The target was a magnesium-dependent phosphatase 1-like protein from Protostomia: FDSSDGKVFDRSGHKIKFYPDVPKILERLTNEGIPMGVASRTACPPYARQLLKMLDWEKYFSYQEIYPGSKLTHFERFQEKSGIPYSQMLFFDDEHRNIYEISKLGVTSIFVSKGLTKKALEEGFQQFEREHS

The starting design was an 80-residue minibinder: MTARERRDARIAARLDVLLGRAKREPSEARRHALMDRALSAGIELRHSKDPRARRLILELARFVIETEGMPGDFPWPSDN

A model of the two together, with the target as the first chain:
């Protein structure tokens, strides 16, 4: 519209933006001994698994639930496999539907519109602490 | 340039070509075949120091997600 102001935005959602914080966040959490999981609703699980391998992220996730359907199923499996109660889980997702459904289980759920950044991670831990203080 | 660096450069060039072709391919079946080949090349480059490798991997990842729907890649730790 008006170009005199500098930058026009851009981004459409769904872009896997290069998230410079994510590799460091995964590494930090792994070094702290925090178990991590990936919950994906993809219609094509083999491609999602290849993506994790290609990005060299497979090693960070102790639990992987990759298949279509509600993430309620994914989280049921996380609890069954880990023994960790929902109230001790922290969840980040860029879709409001998933946040709504999973928060009802008692999982601390954080909506992230710009992906998992250091700021979003810190906000998630703060919310987790508030919910359990 | 070492043998490893030459191998990585060849793989990166192949990935670049495959990704470009996949983006232009209208047939779903042929596009998926190109994507499979591109993903195999990207996996070969996952630890490469080639200057193009990281960029191409991320572009391929974006393309695959856009064409197949978006999985959420969010870590969620257990914090107690």
């Amino acid at each position: 519209f008006d170009s005199s102001d500098g930058k026009v935005f851009d981004r459409s959602g769904h872009k896997i933006k290069f998230y410079p914080d994510v590799p460091k966040i995964l590494e930090r959490l792994t070094n702290e001994g925090i178990p991590m999981g990936v919950a994906s609703r993809t219609a094509c699980p083999p491609y999602a698994r290849q993506l994790l391998k290609m990005l060299d992220w497979e090693k960070y996730f102790s639990y992987q639930e990759i298949y279509p359907g509600s993430k309620l199923t994914h989280f049921e499996r996380f609890q069954e496999k880990s023994g960790i109660p929902y109230s001790q889980m922290l969840f980040f997702d860029d879709e409001h539907r998933n946040i709504y459904e999973i928060s009802k289980l008692g999982v601390t759920s954080i909506f992230v519109s710009k992906g998992l950044t250091k700021k979003a991670l810190e906000e998630g831990f703060q919310q987790f602490e508030r919910e359990h203080s | 340039m070492t043998a490893r660096e030459r191998r990585d450069a060849r793989i990166a060039a192949r990935l670049d070509v495959l990704l470009g072709r996949a983006k232009r391919e209208p047939s779903e079946a042929r596009r998926h075949a190109l994507m499979d080949r591109a993903l195999s090349a990207g996996i070969e480059l996952r630890h490469s120091k080639d200057p193009r490798a990281r960029r191409l991997i991320l572009e391929l990842a974006r393309f695959v997600i856009e064409t197949e729907g978006m999985p959420g890649d969010f870590p969620w730790p257990s914090d107690n």

Binder helices 2 and 3 lay against a helical patch formed by target Y47, Q50, L51, K53 and M54. The binder's tail, a loop and short strand, reached a largely hydrophobic region including target M36, G37, M89 and L90. All structures and binding effects described here were predicted by computation, not measured in a laboratory. Each candidate was compared with its parent, the best design up to that point.

## Candidate 1: L39F, R46M

Binder L39 had rested on target Y47, Q50 and M54, and binder R46 on target M54. The swaps were predicted to make the binder bind worse, and the parent was kept. No reliable pose emerged, so contacts could not explain the loss.

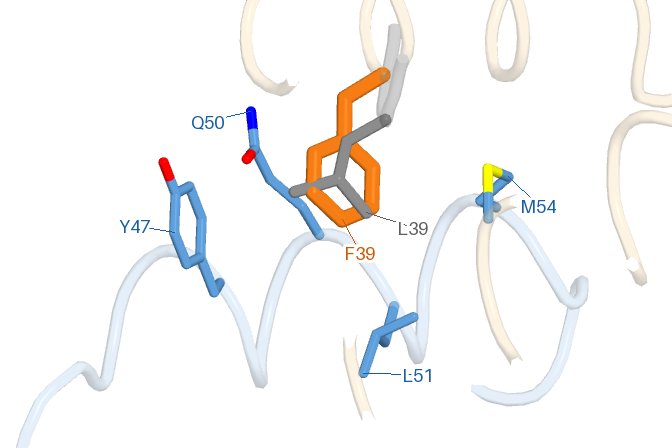
L39F near target Y47, Q50, L51 and M54, with the old side chain gray, the new one orange and target residues blue. Each close-up shows one of several predicted models, with close polar atoms joined by dashes; the text goes by what most predictions agree on, which may be fewer bonds.

## Candidate 2: D50N, D79S

Binder D50 had no stable contact, and D79 only grazed target Q88. According to the model, the pair likely enhanced binding, and this candidate became the parent. Neither new residue held a contact, and the pose shifted. Removing two negative charges may have helped, but the contacts offered no explanation.

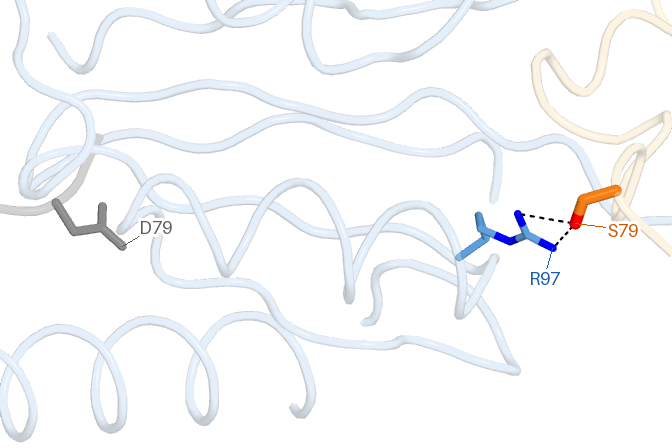
D79S near target R97, with the old binder overlaid on the new pose.

## Candidate 3: E66P, S79L

Neither binder E66, in helix 3, nor S79 had a lasting contact. The variant was predicted to engage the target about as strongly as the parent, which stayed. The pose moved, and L79 merely brushed target Q88, suggesting that neither position contributed much here.

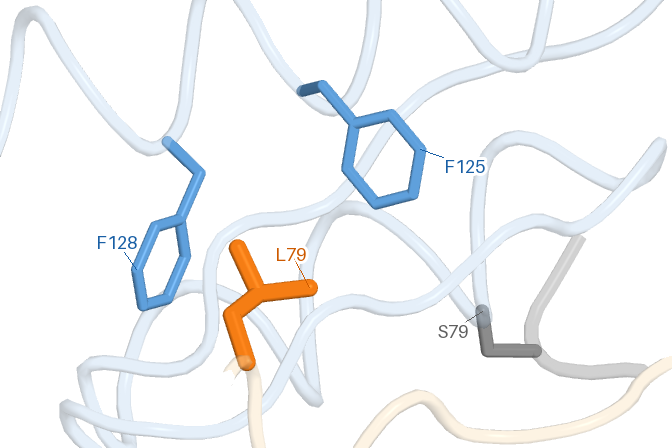
S79L near target F125 and F128, with the old binder overlaid on the new pose.

## Candidate 4: R62Q, P71Q, S78V

Binder R62 in helix 3 and P71 and S78 in the tail all lacked stable contacts. Together the swaps made predicted binding stronger and were carried forward. In a shifted pose, Q62 met target I16, Q71 grazed target D94, and V78 stayed free. Binder L58 regained an earlier contact with target F18, so better seating of helix 3 may have contributed.

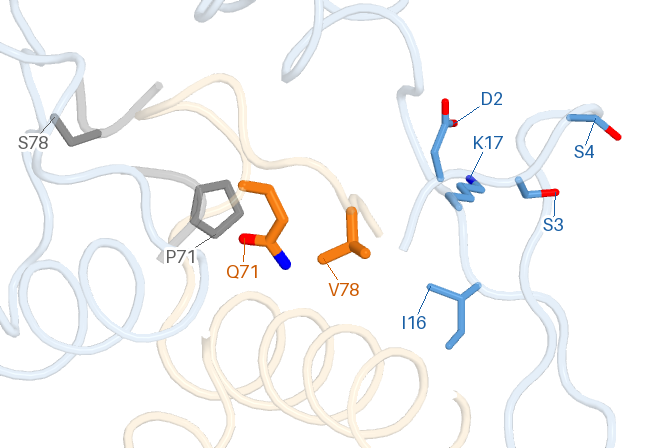
P71Q and S78V, shown with target D2, S3, S4, I16 and K17.

## Candidate 5: G42N, R46W, G72H

Binder R46 had lain against target K53 and M54, while G42 and G72 skimmed target M54 and D94, respectively. In silico, the swaps lowered affinity sharply and were dropped. No dependable pose was found. Crowding at the former glycines and loss of the arginine were both possible causes.

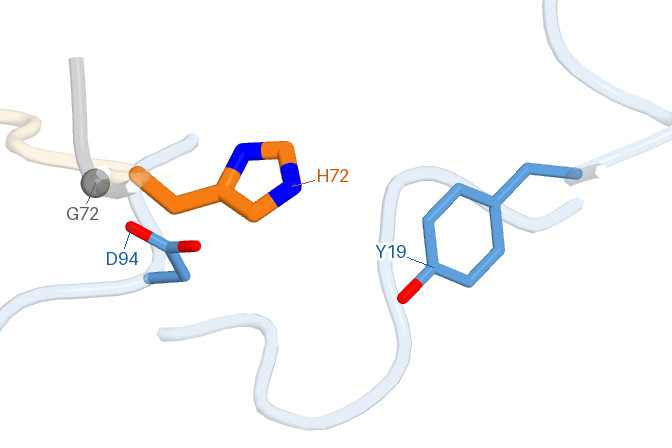
G72H near target Y19 and D94, with the variant overlaid on the earlier design's pose.

## Candidate 6: L39I, I43A, V78W

Binder L39 and I43 had together covered target Y47, Q50, K53 and M54, while V78 had no regular partner. This candidate was predicted to bind worse and was set aside. I39 lost target M54, A43 barely reached the helical patch, and W78 only brushed target L29 and L90. Thinner packing around target M54 was a plausible cost.

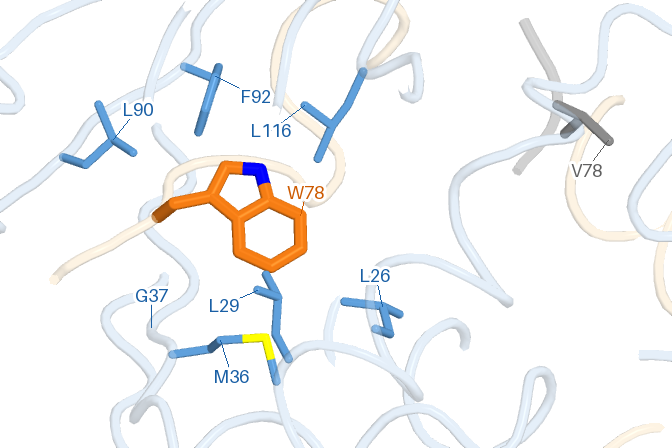
V78W near target L29, M36 and L90, with the old binder overlaid on the new pose.

## Candidate 7: L39I, Q62Y

Binder L39 had contacted target Y47, Q50 and M54, and Q62 had leaned on target I16. The model indicated that the swaps likely diminished binding, so the parent remained. Y62 kept its partner, but I39 again lost target M54. As the pose shifted, binder I43 left target Q50, although W76 gained target V22 and F61. Isoleucine, branching nearer the backbone, may have spanned the patch less well than leucine.

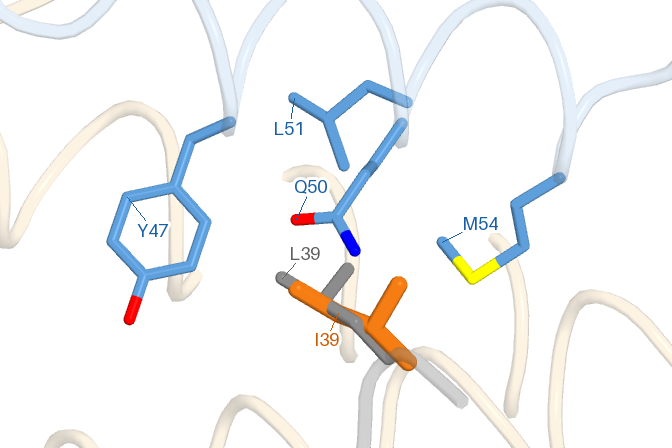
L39I beside target Y47, Q50, L51 and M54.

## Candidate 8: I43L, R52A

Binder I43 had sat against target Q50, K53 and M54, whereas R52 had no persistent contact. The modelled variant engaged the target less strongly than the parent and was discarded. The pose moved, L43 retained only target K53, and A52 remained free. Side-chain shape at position 43 therefore seemed to matter alongside hydrophobicity.

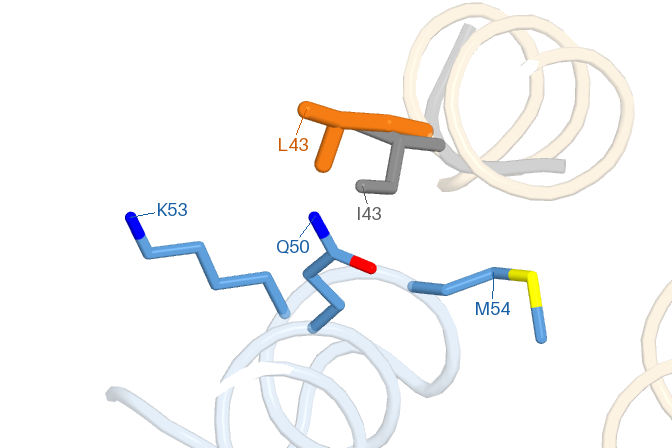
I43L beside target Q50, K53 and M54.

## Candidate 9: R55Y, L58R, Q62L

In binder helix 3, R55 had touched target R11, L58 target F1, V8 and F18, and Q62 target I16. The swaps made computed binding weaker and were not kept. In an altered pose, L62 added target F18, but Y55 lost contact and R58 only grazed target F18. A charged side chain probably suited the nonpolar surroundings of position 58 poorly.

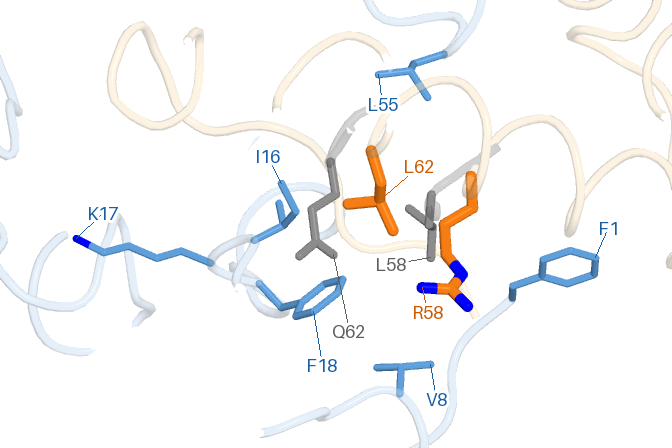
L58R and Q62L with target F1, V8, I16 and F18.

## Candidate 10: M35I, L39F, P77V

Binder M35 had contacted target Y47, and L39 target Y47, Q50 and M54, while P77 had no stable partner. In silico, affinity was essentially unaltered, and the parent stayed. I35 kept its contact, F39 added target L51, and V77 remained unengaged. Losses elsewhere, including binder D36's hydrogen bond to target Y47, may have offset the ring's extra packing.

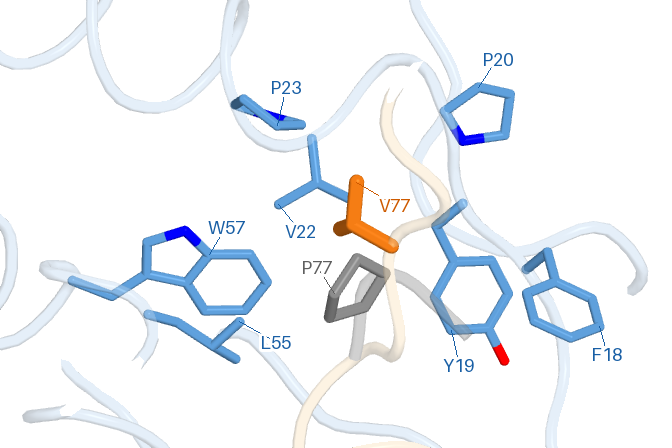
P77V shown with target F18, Y19, V22 and W57.

## Candidate 11: R46H, V64F

Binder R46 had rested on target K53 and M54, and V64 in helix 3 on target Y47 and L51. The pair was predicted to make binding far worse and was rejected. The binder could not be placed reliably. Histidine may have lacked arginine's reach, or phenylalanine may have overfilled the valine's space.

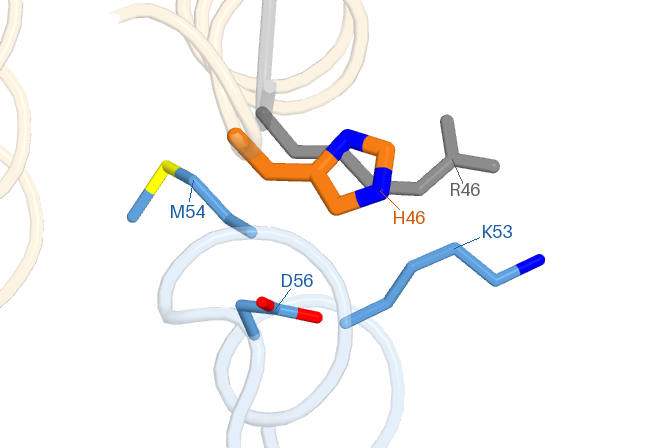
R46H near target K53, M54 and D56.

## Candidate 12: M35I, P77F

Binder M35 had leaned on target Y47, and P77 in the strand had no lasting contact. From the model, these swaps likely enhanced binding, and both entered the parent. I35 kept target Y47, while F77 settled against target M36, G37, Y63, M89 and L90. Binder H32 and A61 also gained contacts. Since M35I had appeared in a neutral candidate, the hydrophobic packing at position 77 was the likelier cause, though it was not isolated.

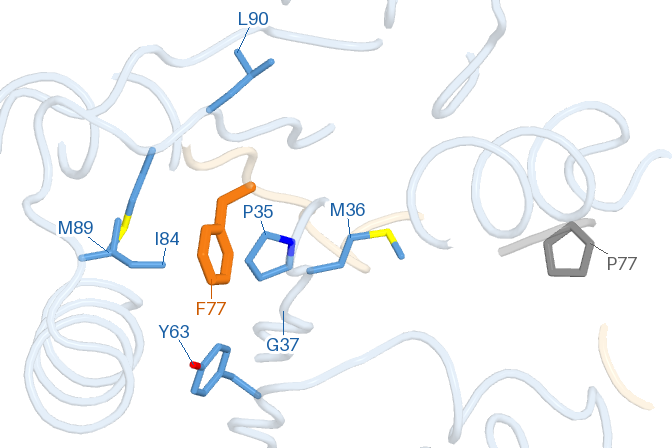
P77F among target M36, G37, Y63, M89 and L90, with the old binder overlaid on the new pose.

## Candidate 13: D36N, L58M, E59L

Binder D36 had hydrogen-bonded to target Y47, L58 had touched target F1 and V8, and E59 had lain against target I16 and the like-charged D10. The variant was expected to engage the target less strongly than the parent, which was retained. The pose shifted, all three new residues made faint contact at most, and binder D16 lost its salt bridge to target R11. These losses apparently outweighed any relief of charge repulsion.

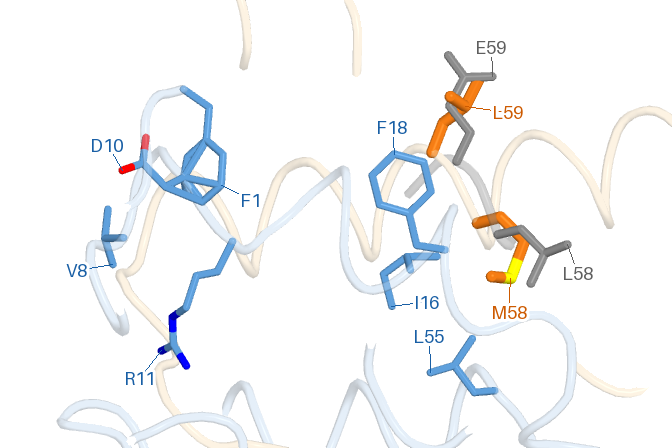
L58M and E59L with target F1, V8, D10, I16 and L55.

## Candidate 14: I65E, E68V

In binder helix 3, I65 had contacted target F18 and L51, and E68 target Y47. The swaps left predicted binding about the same and were not adopted. E65 traded target L51 for packing and a hydrogen bond with target Y19, while V68 kept target Y47. The new polar contact may have balanced the lost hydrophobic one.

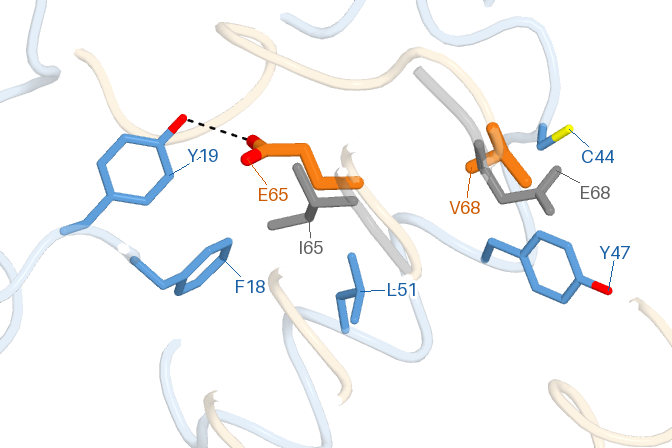
I65E and E68V with target F18, Y19, Y47 and L51.

## Candidate 15: R46I, Q62H, F74L

Binder R46 had touched target K53 and M54, Q62 had hydrogen-bonded to the backbone of target K17, and F74 in the loop had rested on target V38 and L52. In silico, affinity fell steeply, so the parent stood. I46 exchanged target K53 for D56, H62 met target I16 without the hydrogen bond, and L74 moved to target W57. Any of these disruptions could have contributed.

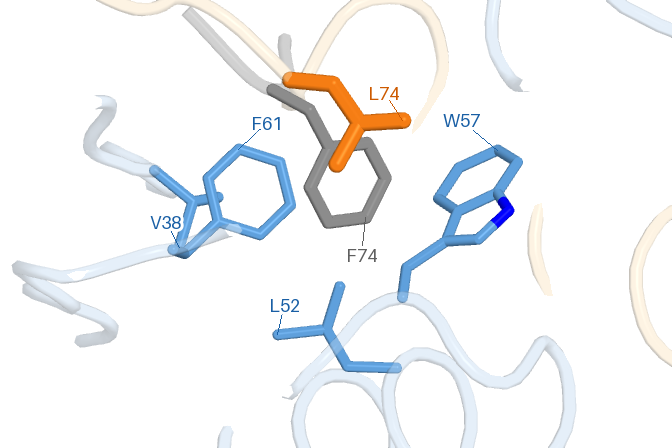
F74L near target V38, L52, W57 and F61.

## Candidate 16: R54V, M70L

Binder R54 in helix 3 had skimmed target F1, and M70 in the loop had lain on target A48 and L51. The candidate was modelled as a worse binder and was dropped. V54 held no contact, and L70 touched target T42 instead. Flexible, unbranched methionine may have fitted the helical patch better.

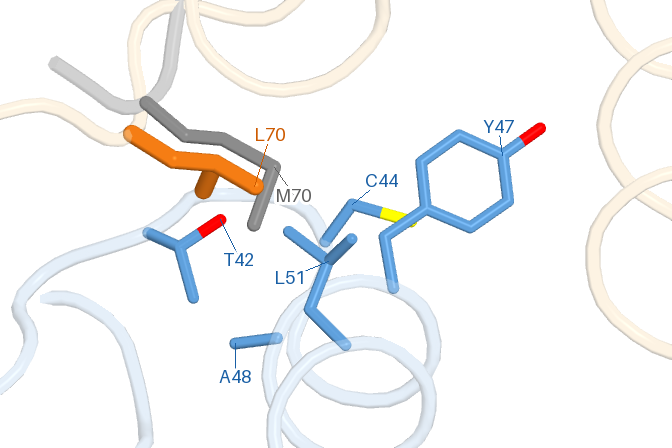
M70L near target T42, Y47, A48 and L51.

## Candidate 17: S40P, W76L, F77I

Binder S40 in helix 2 had no stable contact. W76 had touched target V22, L26, F61 and L116, and F77 target M36, G37, Y63, M89 and L90. According to the model, the swaps likely enhanced binding greatly, and all three were carried forward.

L76 nestled against target L29, M36, F61 and L116, and I77 against target G37, F75, F78 and M89, while P40 only grazed target Q50. Helix 3 exchanged several contacts, and the close pairing of like charges between binder E59 and target D10 disappeared. The smaller aliphatic pair may have seated the strand better, but no swap was tested alone.

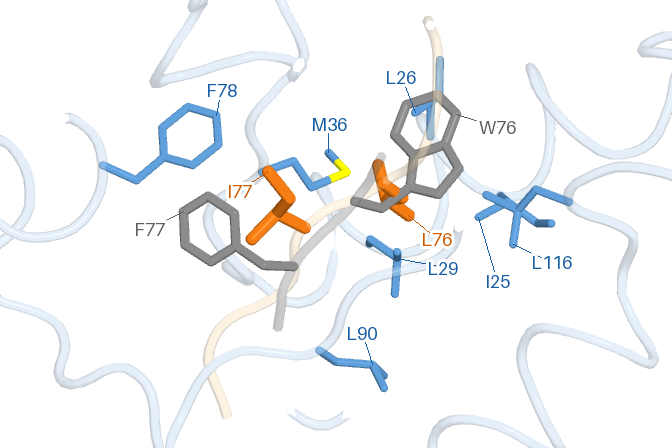
W76L and F77I with target L29, M36, F78, L90 and L116.

## Candidate 18: H32R, A61E

Binder H32 in helix 2 had met target Y47 through packing and a backbone hydrogen bond, and A61 in helix 3 had touched target F18 and L55. The variant was predicted to engage the target far less strongly than the parent, which was kept. R32 retained only the hydrogen bond, E61 lay against target L51 and L55, and binder L39 lost target M54. Placing a carboxylate against leucines was a likely penalty.

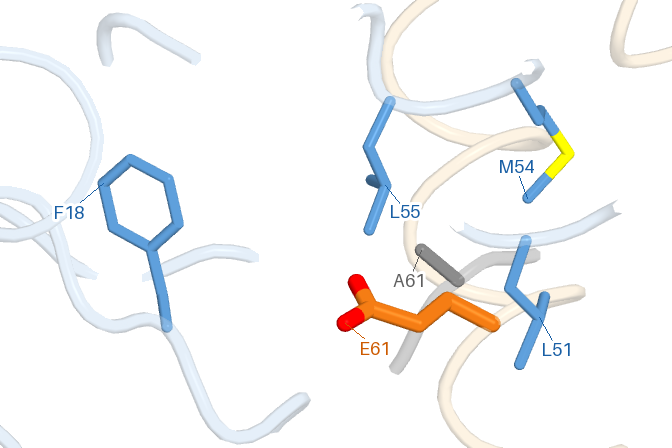
A61E near target F18, L51, M54 and L55.

## The resulting design

Candidate 17 was the best overall: MTARERRDARIAARLDVLLGRAKREPSEARRHALIDRALPAGIELRHSKNPRARRLILELAQFVIETEGMQGDFPLIVSN

It differed from the start by M35I, S40P, D50N, R62Q, P71Q, W76L, P77I, S78V and D79S. Its predicted binding was far stronger, and its interface was modelled with confidence.

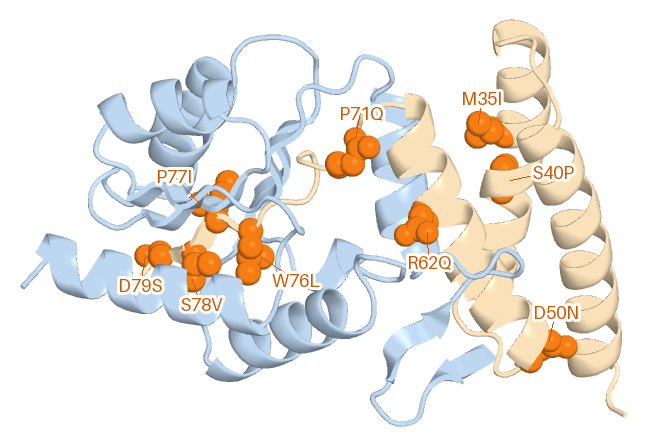
The whole final complex, with the target pale blue, the binder pale orange and side chains that differ from the start as orange spheres.

## What the predictions favored

On binder helix 2, the predictions favored L39, I43 and R46 across target Q50, K53 and M54, with H32, I35 and the hydrogen-bonding D36 around target Y47. On helix 3, they favored nonpolar L58 and small A61 against target F18, flanked by polar side chains. Binder R55 and E59 formed salt bridges with target D2 and R11, and Q62 hydrogen-bonded to the target backbone.

In the tail, the preferred design placed aromatic F74 against target V38 and L52 and medium-sized aliphatic residues at positions 76 to 78, where V78 paired its backbone with that of target L90.

The swaps to avoid were inferred from combinations. Every candidate that replaced binder I43, R46, L58 or Q62, or introduced L39I, was predicted to bind worse, as were those putting a charge at position 58 or 61. Overall, the predictions favored closely fitted hydrophobic side chains at both target patches, with charges placed beside complementary partners.